# Mutating a minibinder against a putative pterin-4-alpha-carbinolamine dehydratase

The site on this putative pterin-4-alpha-carbinolamine dehydratase from Gammaproteobacteria posed a mixed chemical problem. A binder had to satisfy the backbone of an exposed strand edge, cover hydrophobic side chains on the adjacent helix, and accommodate a polar, histidine-rich rim. All structures and binding outcomes were computed from models of the complex, and none was measured.

Target sequence: MNTLINKQCRHYSEDESALNLSEIEQLREFTPEWQYNATENELVRVFHFSDFHQTIDFVNRLAEVVHVQDHHPQLHLSYNRCKVSFNTHTVRGITENDFICAARIDLLAA

Starting 87-residue minibinder: RPPAARRSRLVIIFEPADPDAAPAQIRIDPRHPDGRPGAEVTITKNGRPIRDGEDPDVTWRYEDGILVIDLTRPPRNLEITITYADR

Predicted starting complex, target first:
Amino acid sequence: MNTLINKQCRHYSEDESALNLSEIEQLREFTPEWQYNATENELVRVFHFSDFHQTIDFVNRLAEVVHVQDHHPQLHLSYNRCKVSFNTHTVRGITENDFICAARIDLLAA
Amino acid sequence: RPPAARRSRLVIIFEPADPDAAPAQIRIDPRHPDGRPGAEVTITKNGRPIRDGEDPDVTWRYEDGILVIDLTRPPRNLEITITYADR
Repeated sequence: MNTLINKQCRHYSEDESALNLSEIEQLREFTPEWQYNATENELVRVFHFSDFHQTIDFVNRLAEVVHVQDHHPQLHLSYNRCKVSFNTHTVRGITENDFICAARIDLLAA
Repeated sequence: RPPAARRSRLVIIFEPADPDAAPAQIRIDPRHPDGRPGAEVTITKNGRPIRDGEDPDVTWRYEDGILVIDLTRPPRNLEITITYADR
């Protein structure tokens, strides 16, 4: 079972290192529907809905998760779609925080 | 072009040309979980900051510290940014 949903996001300092590609690919096994975008250095998933109200309902549920974790994404919304993009700006890359949030957000769509 | 901001931000970007749709409401707690001063909130339309009431598709208010954003329909070229203070 996915153990990331039992972890909490933590603070990173600027002198800590982002995950390397091998570490990213290992963690993606727990969030296989999320893609690593190397060009933008982001962990990304697109969620689909039947209408705008359901799209916004997802946004509201997501907002609670990221508020509790104190780790926040960028969202690109249209009528029936939400692209969720994570990275960790402090270290200018991907960290375990991005995967923790991704895994928790996957539960909203289950 | 934006500076390399290291502050945590929730950014919500609405894509253009959405179909007509029923009203919806977004609710965001801009406060930090650990009690630090609240986040800075910016809402822009077509790249320019707007005040409540300036756009017909969006209004917002605070209810008990919660940012409540009412959308009468899917807005165009709207961006909501909540910028949290560094730890």

The binder's first strand paired with target Pro73, Leu75 and Leu77, while its second lay along the helix bearing target Phe52, Ile56 and Asn60. Each step mutated the current lead, the best design up to that point.

## A4F and R27Y

The binder with A4F and R27Y was predicted to underperform the starting design by a wide margin. Binder loop residue Ala4 had made no stable contact, and Arg27, in the second strand, had hydrogen-bonded to target Asn60 through its backbone. The variant could not be placed reliably, and these contacts did not explain why.

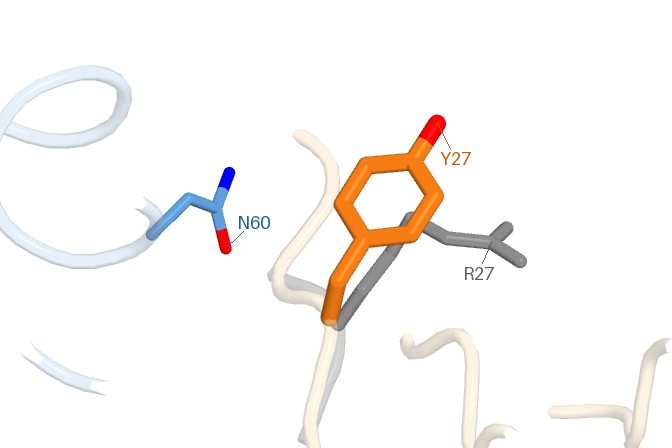
R27Y is shown near target Asn60, with the old side chain gray, the new one orange and target residues blue. The close-ups each come from a single predicted structure, whose polar contacts are dashed; a bond that most other predictions lack is treated as absent in the text.

## E15Y and A24S

With E15Y and A24S, predicted binding fell steeply, and no dependable pose emerged. Binder Glu15, just past the first strand, had rested on target His76, Leu77 and Ser78, and Ala24, in the second strand, on target Phe52 and Ile56. Tyrosine may have been too bulky, or serine too polar for its hydrophobic neighbors.

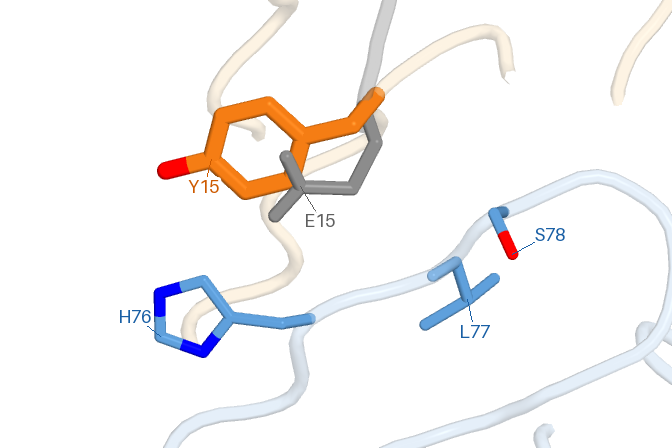
E15Y is shown with target His76, Leu77 and Ser78.

## S8E and L10F

Evaluating S8E and L10F gave a binder predicted to be tighter than the starting design. In the binder's first strand, Phe10 kept leucine's contacts with target His72, Pro73 and Leu75 and also reached Leu62, Ala63 and Val66 on the helix. The larger ring probably filled the hydrophobic space between strand and helix more completely.

In the preceding binder loop, Ser8 had hydrogen-bonded to target His72. Glu8 bonded to both that residue's side chain and its backbone, and lay against it and His71. Binder Glu15 also gained a salt bridge to target Arg81, while binder Arg6 lost one to target Glu14. Neither mutation could be credited alone, and both were carried forward.

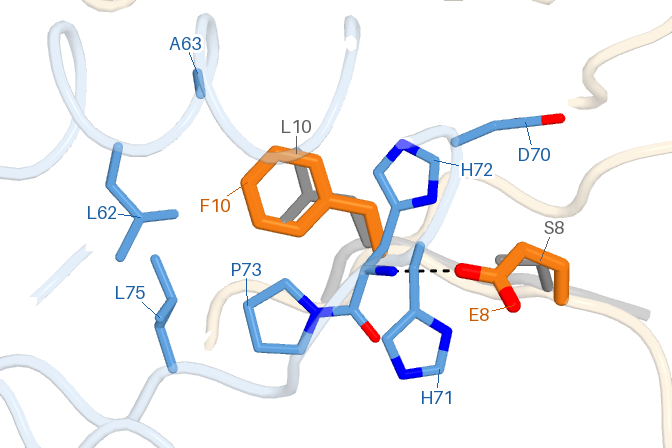
L10F and S8E are shown with target Leu62, Ala63, Asp70, His71, His72, Pro73 and Leu75.

## E8F and R73K

The variant with E8F and R73K was predicted to fall far short of the current lead, and its placement was uncertain. Binder loop residue Arg73 had made no lasting contact. The likelier cause was at position 8, where a phenylalanine side chain could not reproduce glutamate's hydrogen bonding with target His72.

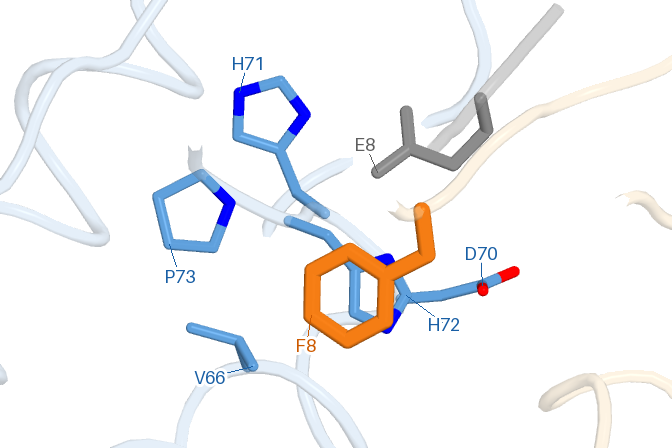
E8F, laid onto the earlier design's pose, is shown with target Val66, Asp70, His71, His72 and Pro73.

## R9Q and P74Q

With R9Q and P74Q, predicted binding stayed about level, so the current lead was kept. Binder position 9, in the first strand, only grazed target His72, Pro73 and His89 with either side chain. At binder loop position 74, glutamine kept proline's contact with target Phe52, reached Ser78 and Tyr79, and hydrogen-bonded to the Tyr79 backbone. Binder Arg6 meanwhile lost a hydrogen bond to target Thr90, which may have offset any gain.

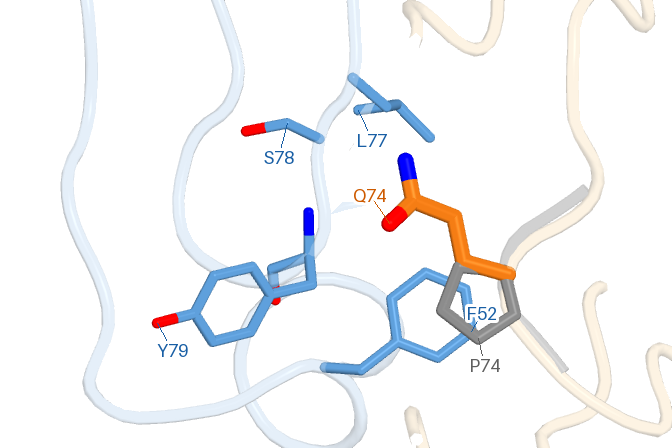
P74Q is shown with target Phe52, Leu77, Ser78 and Tyr79.

## E15N and P75K

E15N and P75K produced a much looser predicted binder than the current lead. Binder Asn15 kept the backbone hydrogen bond to target Leu77 but lost the contact with His76 and the salt bridge to Arg81, as expected of a shorter, neutral side chain. Binder loop residue Pro75 had brushed target Phe52, whereas lysine made no steady contact. The pose also shifted, so the decline could not be assigned to the salt bridge alone.

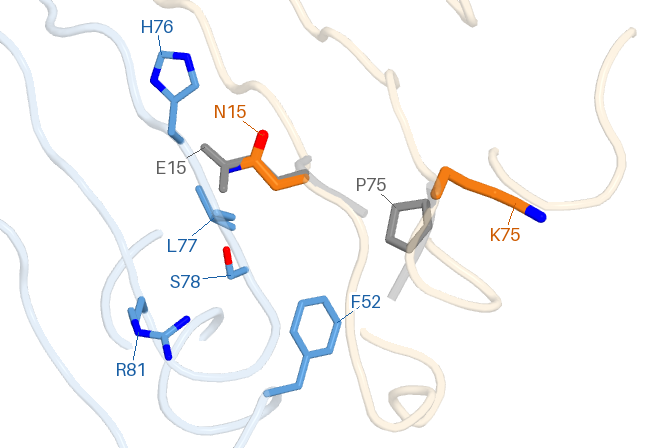
E15N and P75K are shown with target Phe52, His76, Leu77, Ser78 and Arg81.

## E8K and I12H

The binder with E8K and I12H was predicted to be far weaker than the current lead and found no convincing pose. Lysine reversed the charge of binder Glu8 beside target His71 and His72. Histidine put a polar ring in the first strand, where binder Ile12 had sat against target Leu75 and Leu77. Either mismatch could have been responsible.

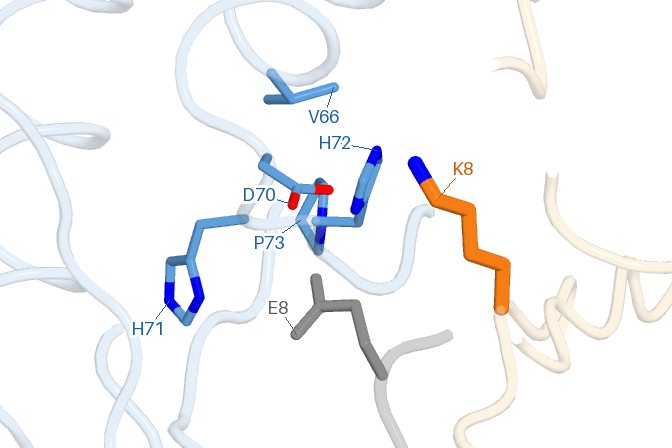
E8K, laid onto the earlier design's pose, is shown with target Val66, Asp70, His71, His72 and Pro73.

## I12L and P33L

Predicted binding dropped sharply with I12L and P33L, and the complex was poorly defined. Leucine preserved the hydrophobicity of binder Ile12 against target Leu75 and Leu77, but lacked the beta branching that suits a strand. Binder Pro33 had lain against target His67 and Asp70, and replacing it may have loosened its loop.

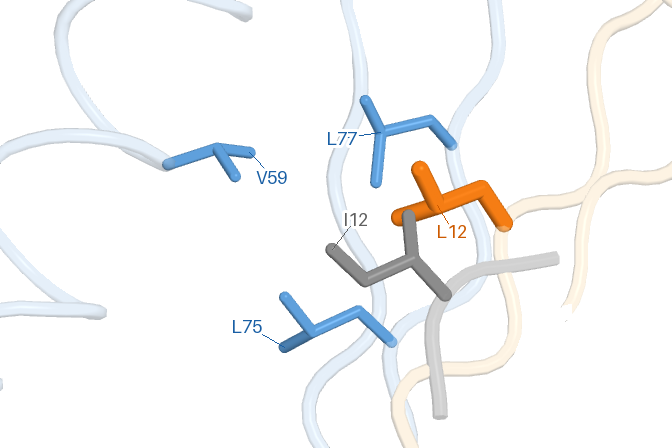
I12L is shown with target Val59, Leu75 and Leu77.

## A17D and A22P

Evaluating A17D and A22P gave a tighter predicted binder than the current lead. Both lay in the loop between the binder's first two strands. Ala17 had only skimmed target Tyr79, whereas Asp17 settled against Ser78 and Tyr79, and binder Pro19 also came to rest on Tyr79. Position 22 remained in glancing contact with target Phe52, so any benefit from proline may have come from stiffening the loop. Both mutations were carried forward, their separate contributions unresolved.

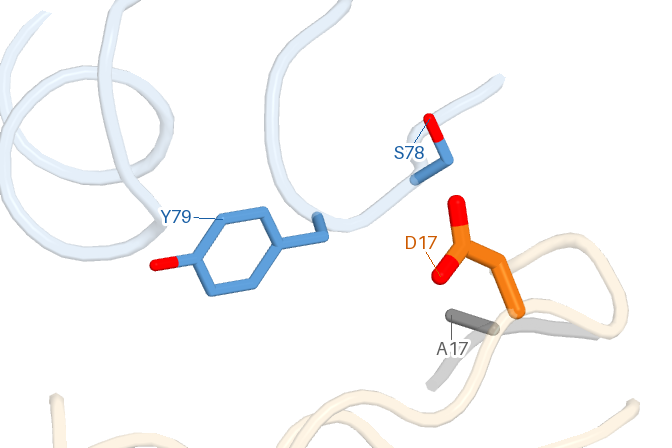
A17D is shown with target Ser78 and Tyr79.

## D17S and D29Q

The variant with D17S and D29Q was predicted to trail the current lead by a large margin, with no trustworthy pose. Serine offered less surface to target Ser78 and Tyr79 than binder Asp17 had. Binder Asp29, in the loop after the second strand, had hydrogen-bonded to target His67 through both backbone and side chain. The longer, neutral glutamine may have disrupted that fit.

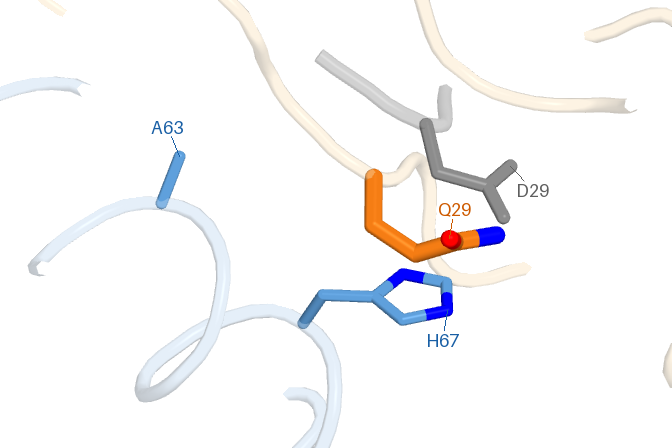
D29Q, laid onto the earlier design's pose, is shown with target Ala63 and His67.

## E15L and P22E

With E15L and P22E, predicted binding went down greatly, and the binder's position was unresolved. Leucine could not replace the salt bridge from binder Glu15 to target Arg81. Glutamate at position 22 removed a possible loop restraint and brought charge near target Phe52. Tyrosine, asparagine and leucine at position 15 had all fared poorly, suggesting a preference for glutamate, although each came with another mutation.

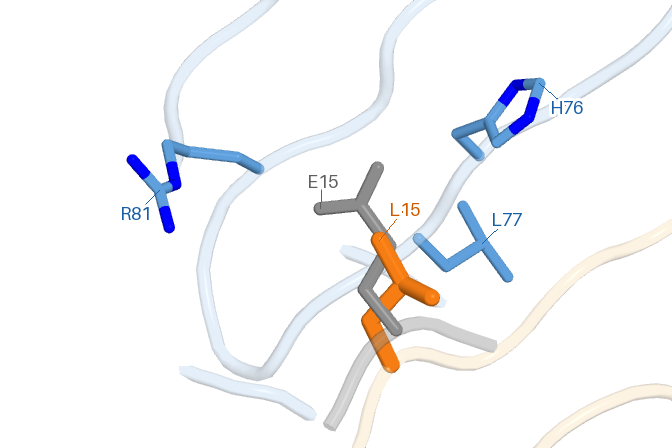
E15L is shown with target His76, Leu77 and Arg81.

## R6T and D17M

R6T and D17M yielded a binder predicted to be about as tight as the current lead, which was retained. Binder loop residue Arg6 had contacted target Glu14 and hydrogen-bonded to Thr90, but sat near the like-charged Arg92. Threonine made only marginal contacts, giving up both the bonds and the likely repulsion. Binder Met17 kept target Ser78 and Tyr79 and reached Phe52, while binder Leu71 and Pro74 lost touch with that ring. The acid at position 17 therefore seemed dispensable.

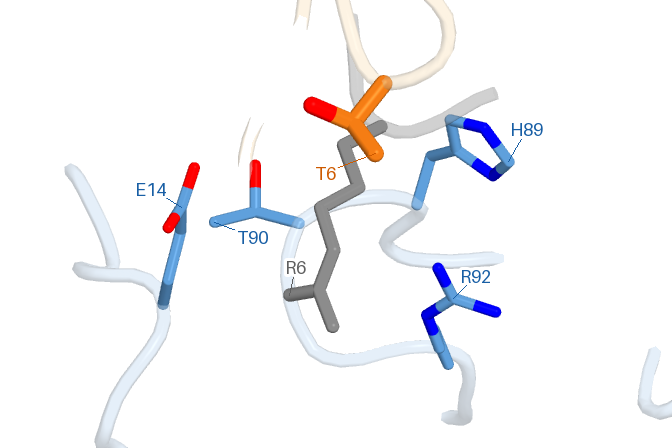
R6T is shown with target Glu14, His89, Thr90 and Arg92.

## R6P and I26L

The binder with R6P and I26L roughly matched the current lead in predicted binding and was not adopted. Binder Pro6 exchanged arginine's contacts for a backbone hydrogen bond to target His89, which binder Glu8 also engaged while leaving His71. In the second strand, Leu26 kept isoleucine's contact with target Ile56 and added Val59, but binder Asp29 lost its backbone bond to target His67. The gains and losses apparently balanced.

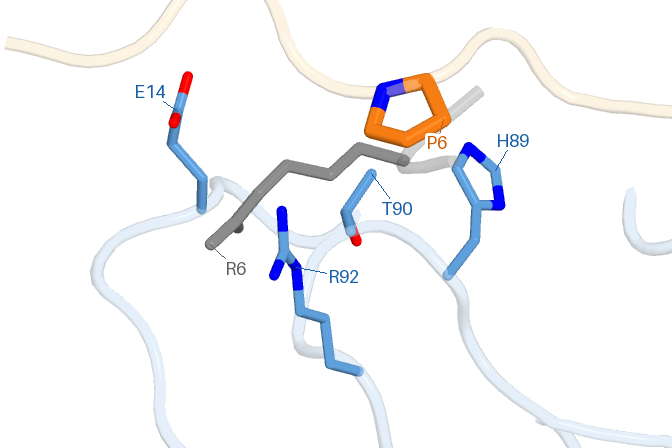
R6P is shown with target Glu14, His89, Thr90 and Arg92.

## R27Q and R36W

Predicted binding declined steeply with R27Q and R36W, and no reliable complex was obtained. Binder loop residue Arg36 had formed a salt bridge with target Asp70, which tryptophan could not supply. Binder Arg27 had bonded to target Asn60 only through its backbone, so the contacts offered no clear reason for glutamine to matter.

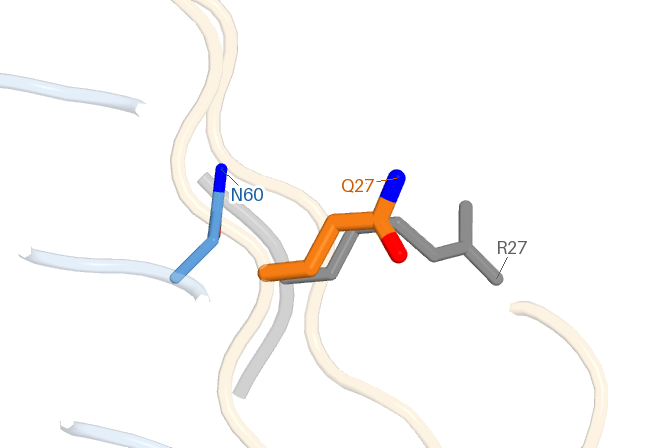
R27Q, laid onto the earlier design's pose, is shown with target Asn60.

## P33N and R36K

P33N and R36K gave a far looser predicted binder than the current lead, with an indeterminate pose. Asparagine removed the rigid ring that binder Pro33 had set against target His67 and Asp70. Lysine kept the charge of binder Arg36 but lacked its reach and forked hydrogen bonding toward Asp70. Retaining the charge was thus insufficient in this pair, although losing the proline could have explained the result alone.

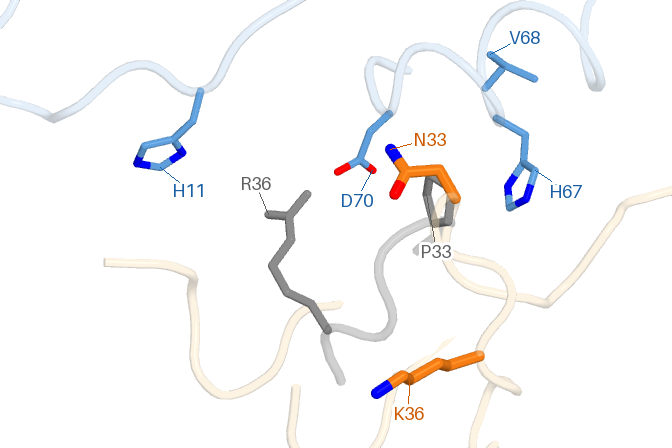
P33N and R36K are shown with target His11, His67, Val68 and Asp70.

## R27Y and D29Y

The variant with R27Y and D29Y was predicted to bind much more weakly than the current lead and could not be positioned with certainty. Large rings replaced binder Arg27, beside target Asn60, and binder Asp29, whose carboxylate had bonded to target His67. Crowding along the helix or loss of that bond was a plausible cause.

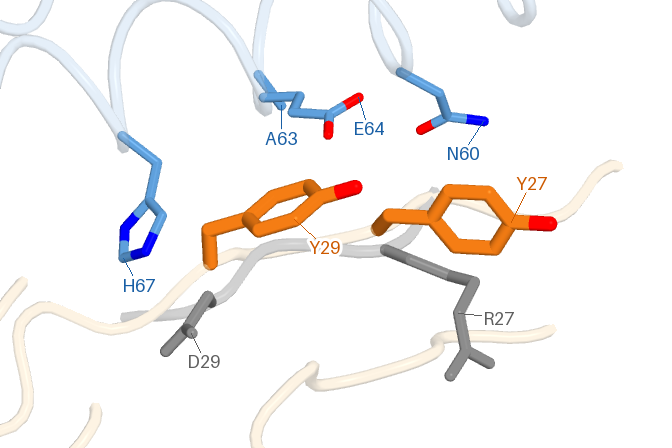
D29Y and R27Y are shown with target Asn60, Ala63, Glu64 and His67.

## R31E and R87M

With R31E and R87M, predicted binding held roughly steady, and the current lead stood. Binder loop position 31 hydrogen-bonded to target His67 through its backbone with either residue, which may explain why charge reversal was tolerated. At the binder's C terminus, methionine turned arginine's slight contact with target His11 into a fuller one, without evident benefit.

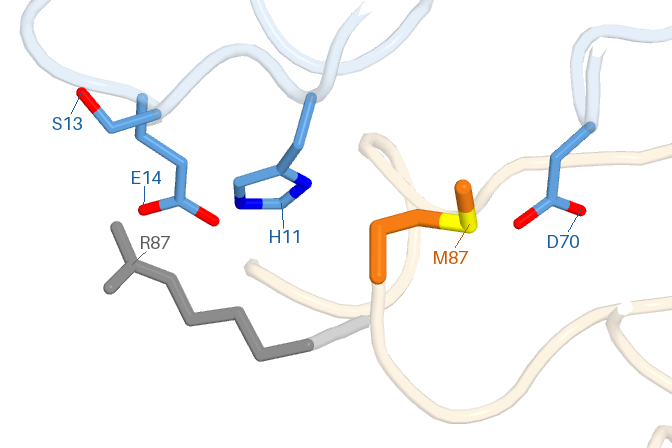
R87M is shown with target His11, Ser13, Glu14 and Asp70.

## The final design

The best design carried S8E, L10F, A17D and A22P. It had a well-defined modeled interface and was predicted to bind more tightly than the start.

Final sequence: RPPAARRERFVIIFEPDDPDAPPAQIRIDPRHPDGRPGAEVTITKNGRPIRDGEDPDVTWRYEDGILVIDLTRPPRNLEITITYADR

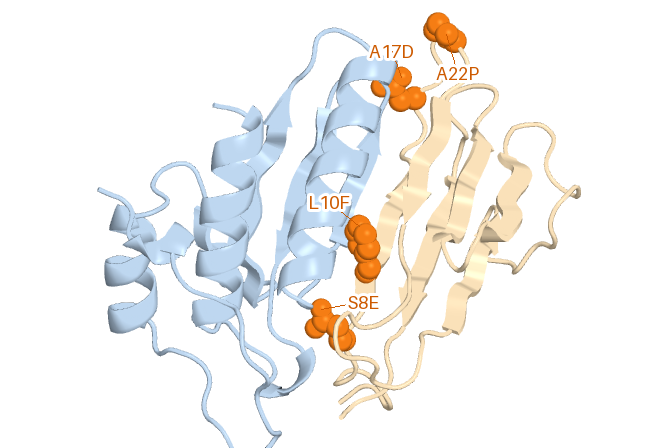
The final complex is shown with the target pale blue, the binder pale orange and side chains that differ from the start as orange spheres.

## What the target wants from a binder

The predictions favored a binder strand paired through Val11, Ile13 and Glu15 with the backbone of target Pro73, Leu75 and Leu77. Hydrophobic side chains lined this core: a large aromatic at binder position 10 reaching the target helix, isoleucine at 12 against the target leucines, and Phe14, Ala24 and an aliphatic residue at 26 covering target Phe52 and Ile56.

Around the core, the favored pairings were binder Glu8 with target His72, binder Glu15 with target Arg81, binder Asp29 with target His67, and binder Arg36 with target Asp70. Aspartate or methionine at binder position 17 suited target Ser78 and Tyr79, and the better designs kept Arg27 and the loop prolines at 22 and 33. Binder positions 6, 9, 31, 74 and 87 tolerated the substitutions tried.

The predictions argued against phenylalanine or lysine at binder position 8, polar residues at 12 or 24, and replacing the acids at 15 and 29. Even conservative exchanges at 12 and 36 appeared in much weaker predicted binders. Because mutations were always paired, these preferences remained inferences about individual positions.